Q: How does an antibody grip a surface where arginines lie among aromatic rings, small hydrophobic patches and exposed backbone?

A: That is the problem at this site on DOPA 4,5-dioxygenase from Burkholderiales. All structures and binding outcomes here are computed, not measured.

Q: The target sequence is: MNATDTRTIADWHAHVYFDAVTRDAAWQLRQVIEARFASELQSGALRLGRFHERPVGPHPMWSFQLGFGAGLLTPMLAWLALNHGALDVFMHPNTGDALVDHRDSAVWIGRSHVLVLDRLIA

The starting antibody Fv is: VH: EVQLVESGGGLVQPGGSLRLSCAASGFTFRFSDMNWVRQAPGKGLEWVGQIRDVFDRYTTHYAESVKGRFTISRDDSKNSLYLQMNSLKTEDTAVYYCARSQPFFYDAFKYWGQGTTVTVSS VL: DIVMTQTPLSLSVTPGQPASISCKSSQSLVKSYDENYLNWVLQKPGQSPQRLIYEASRRDSGVPDRFSGSGSGTDFTLKISRVEAEDVGVYYCMQDYDGYTFGQGTKLEIK

Numbering runs sequentially along each chain. Heavy-chain Phe104 touches target Val56, Gly57 and Gln65 and shares a backbone hydrogen bond with Arg50. Does changing phenylalanine 104 to glycine reduce affinity?

A: No, predicted affinity stays about level. Glycine keeps that bond and adds one from its backbone to target Gln65, perhaps offsetting the lost packing. The parent sequence, meaning the best so far, stays unchanged.

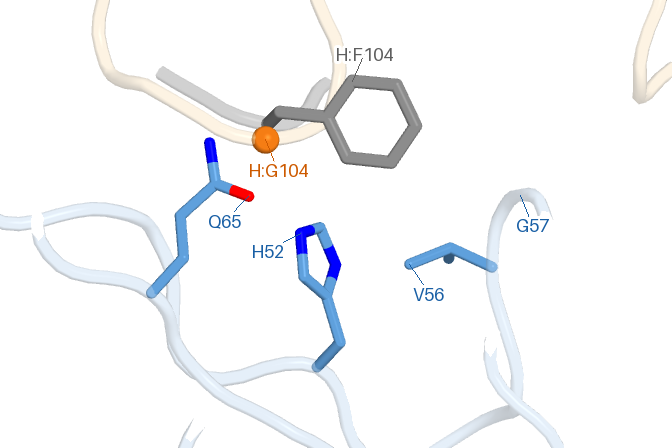
Heavy-chain phenylalanine 104 (gray) to glycine (orange), with target His52, Val56, Gly57 and Gln65 in blue. Throughout, dashed lines are the polar contacts of just the one model drawn; only those that persist from model to model count as bonds in the text.

Q: Heavy-chain Asp107 forms a salt bridge with target Arg47. Would aspartate 107 to glutamate make the binder better?

A: Probably not; predicted binding looks unchanged. Glutamate finds no lasting contact, suggesting that the bridge is dispensable. Aspartate stays.

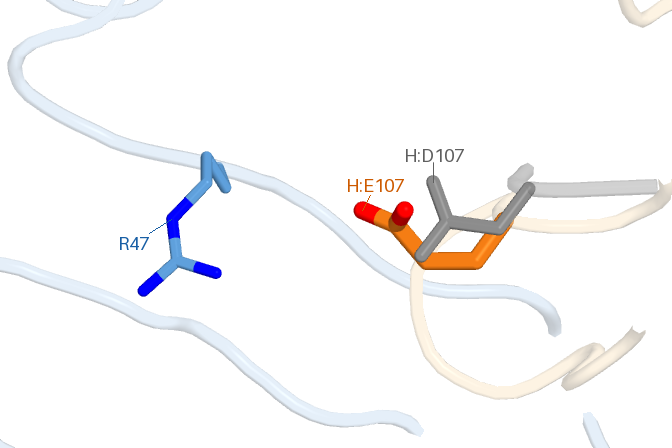
Heavy-chain aspartate 107 to glutamate, with target Arg47.

Q: Light-chain Tyr37 rests against target Arg50. Is tyrosine 37 to aspartate a neutral change?

A: No, it is predicted to be beneficial and joins the parent sequence. Aspartate forms a salt bridge with Arg50, which apparently prefers an opposite charge to a ring. Light-chain Tyr33 also gains a hydrogen bond to the backbone of target Arg23.

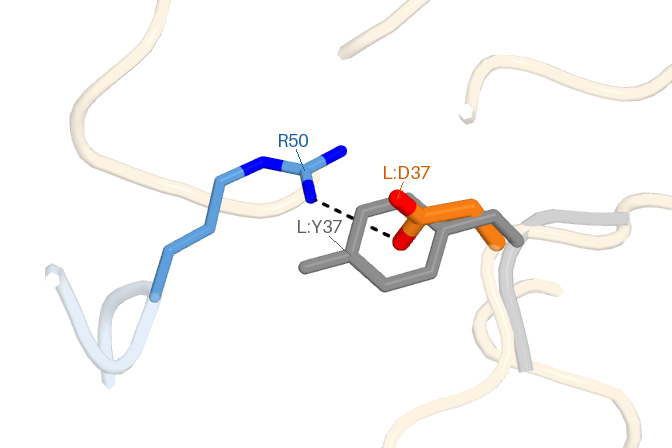
Light-chain tyrosine 37 to aspartate, with target Arg50.

Q: Heavy-chain Phe105 lies against target His13, Arg47, Leu48, Gly49 and Gln65. True or false: phenylalanine 105 to tryptophan would outperform the parent sequence.

A: False, the two are predicted to tie. Tryptophan also reaches target Leu66, but phenylalanine probably covers enough already, and it stays.

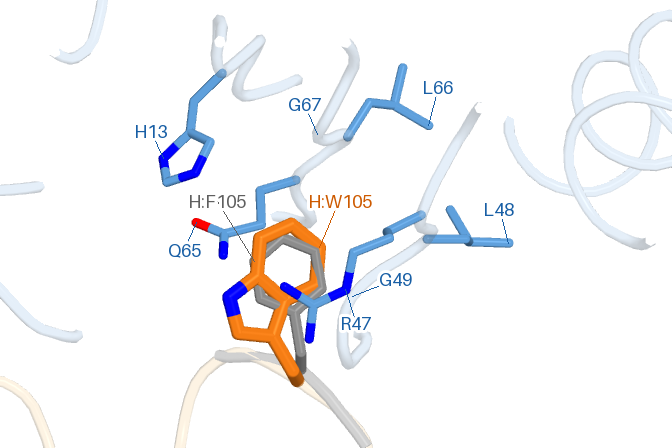
Heavy-chain phenylalanine 105 to tryptophan, with target His13, Arg47, Gln65 and Leu66.

Q: Light-chain Glu35 touches target Trp27 and forms a salt bridge with Arg30. What is the binding outcome of glutamate 35 to glutamine?

A: A predicted improvement, which is carried forward. Glutamine keeps the Trp27 contact and loses the bridge, so contacts alone don't explain the gain. A neutral amide may cost less to bury beside the ring.

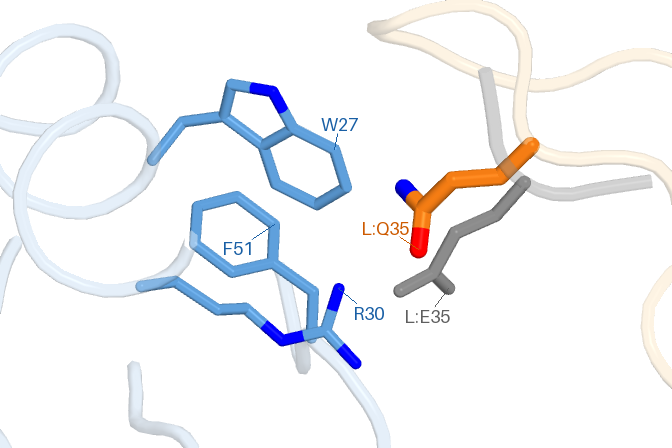
Light-chain glutamate 35 to glutamine, with target Trp27, Arg30 and Phe51.

Q: In this new parent sequence, heavy-chain Phe105 touches target Arg47, Leu48, Gly49 and Gln65. Is phenylalanine 105 to tryptophan now affinity-enhancing, affinity-reducing or neutral?

A: Neutral in the prediction, so it is set aside. Tryptophan adds target His13, Leu66 and Gly67, plus a backbone hydrogen bond to Arg50. More contact need not mean better binding.

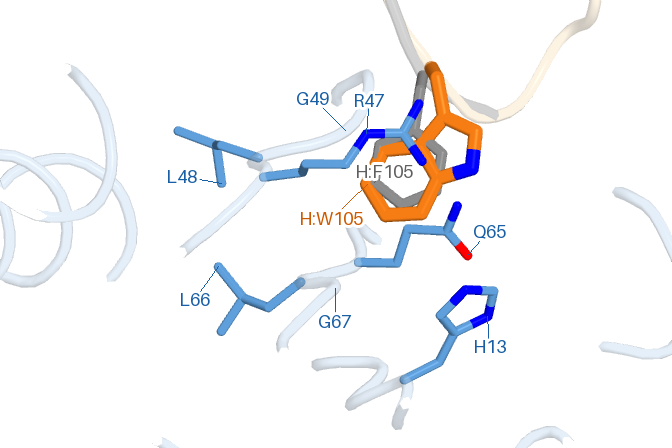
Heavy-chain phenylalanine 105 to tryptophan, with target His13, Gln65, Leu66 and Gly67.

Q: Light-chain Val30 has no stable contact with the target. Does valine 30 to leucine reduce affinity?

A: No, computed affinity is much the same. Leucine doesn't engage the target either, which probably explains the tie. Valine stays.

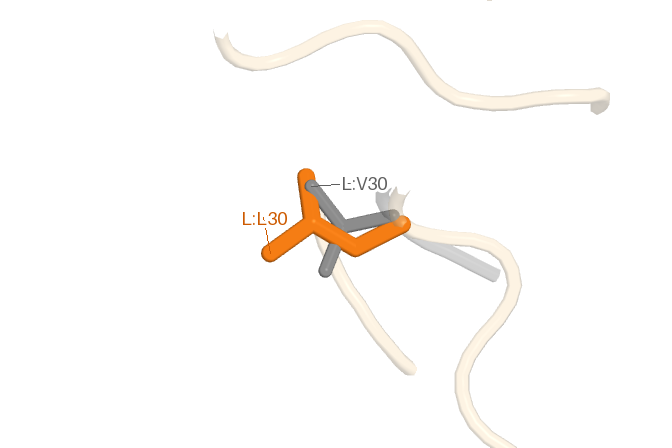
Light-chain valine 30 to leucine, with no target residue near enough to show.

Q: Light-chain Asp37 pairs with the charge of target Arg50. Would aspartate 37 to tryptophan make the binder better?

A: Probably not; predicted binding is worse, so aspartate stays. Tryptophan leans on Arg50 without a salt bridge, and heavy-chain Phe105 loses touch with target Leu48 and Gly49. Both aromatics tried here trail aspartate, suggesting that charge matters.

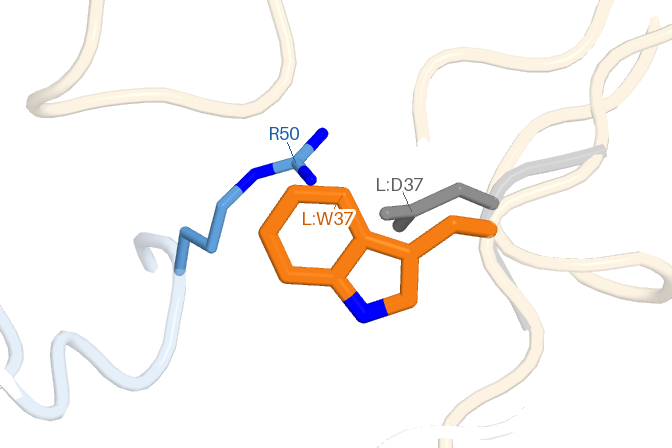
Light-chain aspartate 37 to tryptophan, with target Arg50.

Q: Light-chain Tyr33 hydrogen-bonds to target Arg23 and Asp24, including their backbones, and nestles against Trp27 and Phe51. Is tyrosine 33 to leucine neutral?

A: No, it is predicted to be severely detrimental and is dropped. The modelled complex is too uncertain to assign new contacts. Leucine lacks both the hydroxyl and the aromatic ring, so it plausibly removes an anchor.

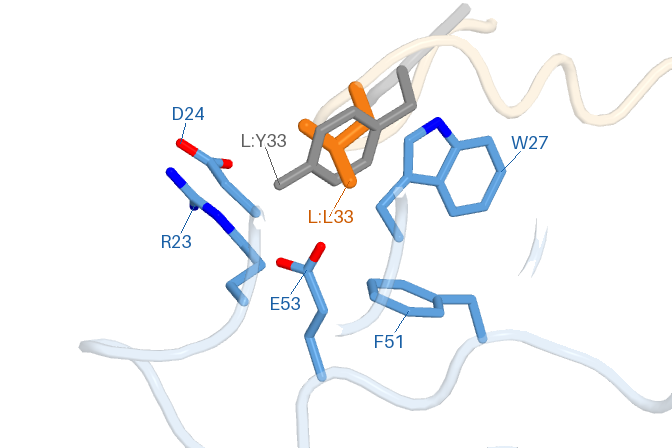
Light-chain tyrosine 33 to leucine, with target Arg23, Asp24, Trp27 and Phe51.

Q: Heavy-chain Phe104 now touches target Val56 and Gly57, retaining its backbone bond with Arg50. True or false: phenylalanine 104 to glutamate would outperform the parent sequence.

A: False, a tie is expected, and phenylalanine stays. Glutamate instead touches and hydrogen-bonds to target Gln65. Together with the glycine trial, this suggests a tolerant position.

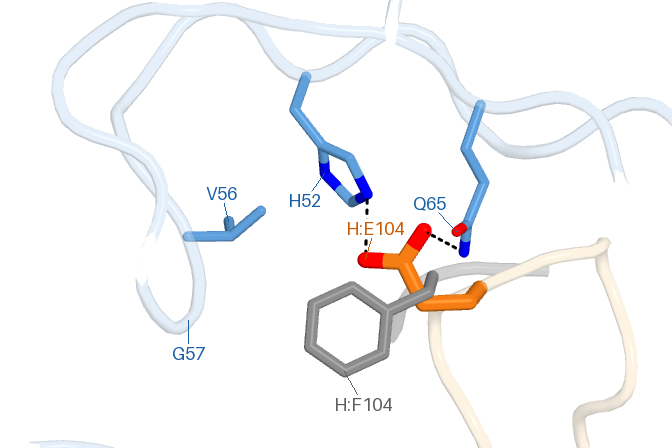
Heavy-chain phenylalanine 104 to glutamate, with target Val56, Gly57 and Gln65.

Q: Heavy-chain Tyr106 hydrogen-bonds to target Arg30 and covers Gly49 and Arg50. What comes of tyrosine 106 to glutamate?

A: A reduction in predicted binding, so tyrosine stays. Glutamate touches target Gly49, Arg50 and Gln65 and bonds to His52 and the Arg50 backbone, while Arg30 pairs with light-chain Glu55. Heavy-chain Phe104 gains target His59 but loses its backbone bond, and heavy-chain Phe105 leaves target Arg47 and Leu48. The loop seems to settle into a poorer fit.

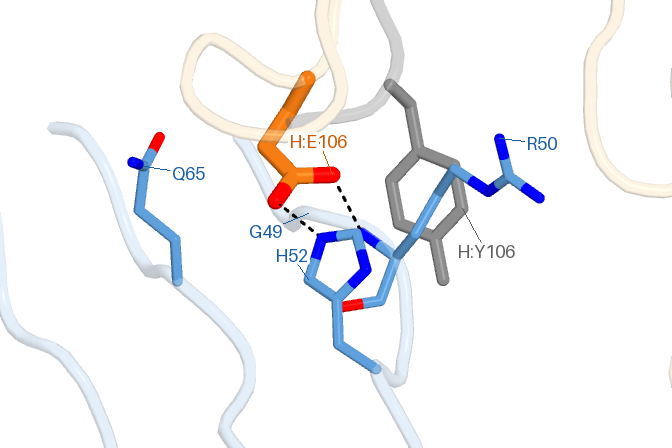
Heavy-chain tyrosine 106 to glutamate, with the old binder overlaid on the new pose beside target Gly49, Arg50, His52 and Gln65.

Q: Heavy-chain Pro103 hydrogen-bonds through its backbone to target His52. How would you classify proline 103 to isoleucine?

A: Affinity-enhancing, by prediction, and it enters the parent sequence. Isoleucine keeps the bond and reaches target Val56. That hydrophobic contact probably helps, though a freer backbone could too.

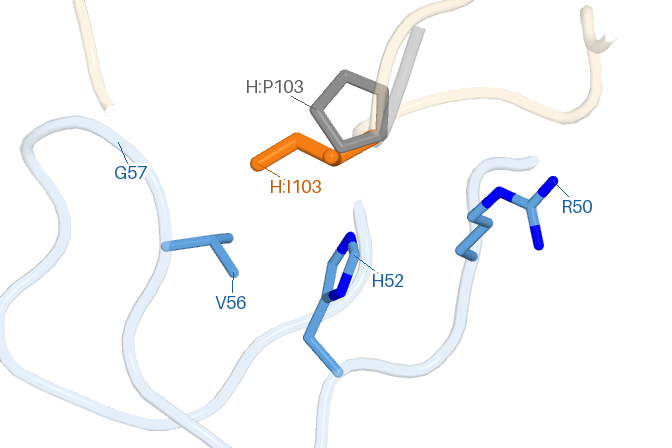
Heavy-chain proline 103 to isoleucine, with target His52 and Val56.

Q: Heavy-chain Tyr106 now touches target Leu48 as well as Gly49 and Arg50, and still bonds to Arg30. Does tyrosine 106 to glutamate reduce affinity in this setting?

A: Yes, predicted affinity falls, and tyrosine stays. Glutamate keeps only Gly49 and Arg50. Heavy-chain Phe104 loses target Gln65, and heavy-chain Phe105 loses its backbone bond to target Arg50. Both trials suggest that tyrosine helps seat its neighbors.

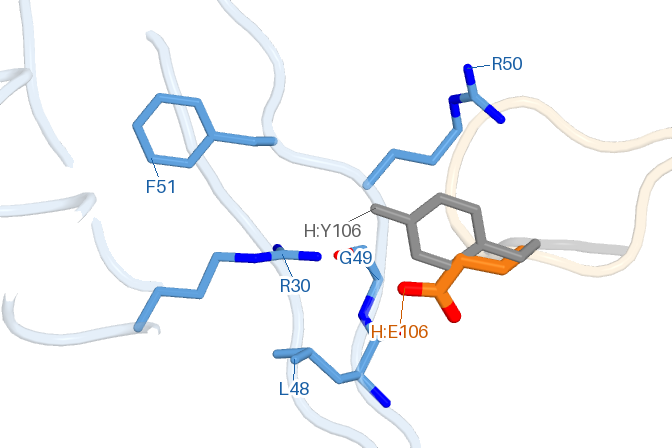
Heavy-chain tyrosine 106 to glutamate, with target Arg30, Leu48, Gly49 and Arg50.

Q: Heavy-chain Val54 sits against target Ala122. Would valine 54 to glutamate improve the binder?

A: Probably not; modelled binding is worse, so valine stays. Glutamate only grazes target Leu120, Ile121 and Ala122, a nonpolar stretch that likely disfavors charge. Heavy-chain Arg30 also loses its bond to the backbone of target Leu120, and light-chain Tyr33 its packing against target Arg23.

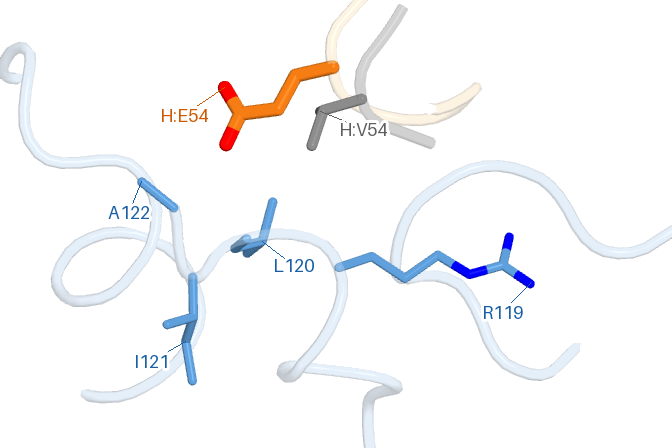
Heavy-chain valine 54 to glutamate, with target Leu120, Ile121 and Ala122.

Q: Which design ranks best overall?

A: The one combining light-chain tyrosine 37 to aspartate, light-chain glutamate 35 to glutamine and heavy-chain proline 103 to isoleucine. It is predicted to bind far better than the start, with a confidently modelled interface.

Its sequence is: VH: EVQLVESGGGLVQPGGSLRLSCAASGFTFRFSDMNWVRQAPGKGLEWVGQIRDVFDRYTTHYAESVKGRFTISRDDSKNSLYLQMNSLKTEDTAVYYCARSQIFFYDAFKYWGQGTTVTVSS VL: DIVMTQTPLSLSVTPGQPASISCKSSQSLVKSYDQNDLNWVLQKPGQSPQRLIYEASRRDSGVPDRFSGSGSGTDFTLKISRVEAEDVGVYYCMQDYDGYTFGQGTKLEIK

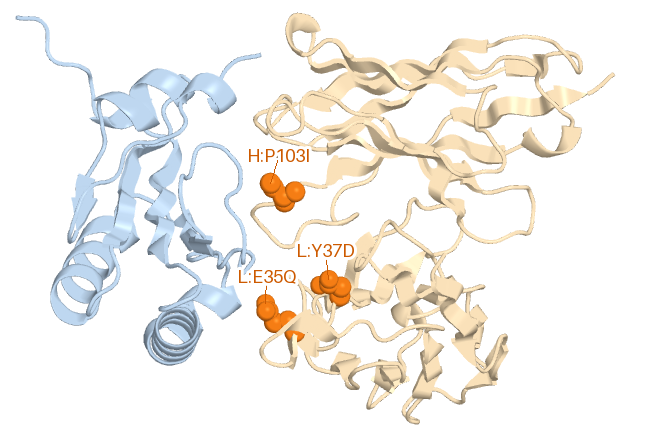
The whole final complex, with the target pale blue, the binder pale orange and side chains that differ from the start as orange spheres.

Q: What does this target want from a binder?

A: The predictions favor tyrosines at light-chain 33 and heavy-chain 106, where they combine packing with hydrogen bonds. They favor aspartate at light-chain 37, joining light-chain Asp96 at target Arg50, but neutral glutamine at light-chain 35 beside target Trp27. Branched nonpolar residues suit heavy-chain 103 and 54, facing target Val56 and Ala122.

Either phenylalanine or tryptophan serves at heavy-chain 105, while heavy-chain 104 and 107 tolerate the changes tried. Heavy-chain Phe31 and Phe55 cover target Leu120, though no trial tests them.

The predictions argue against aromatics at light-chain 37, leucine at light-chain 33 and glutamate at heavy-chain 54 or 106. Even on this arginine-rich surface, they reward negative charge only where it is well placed.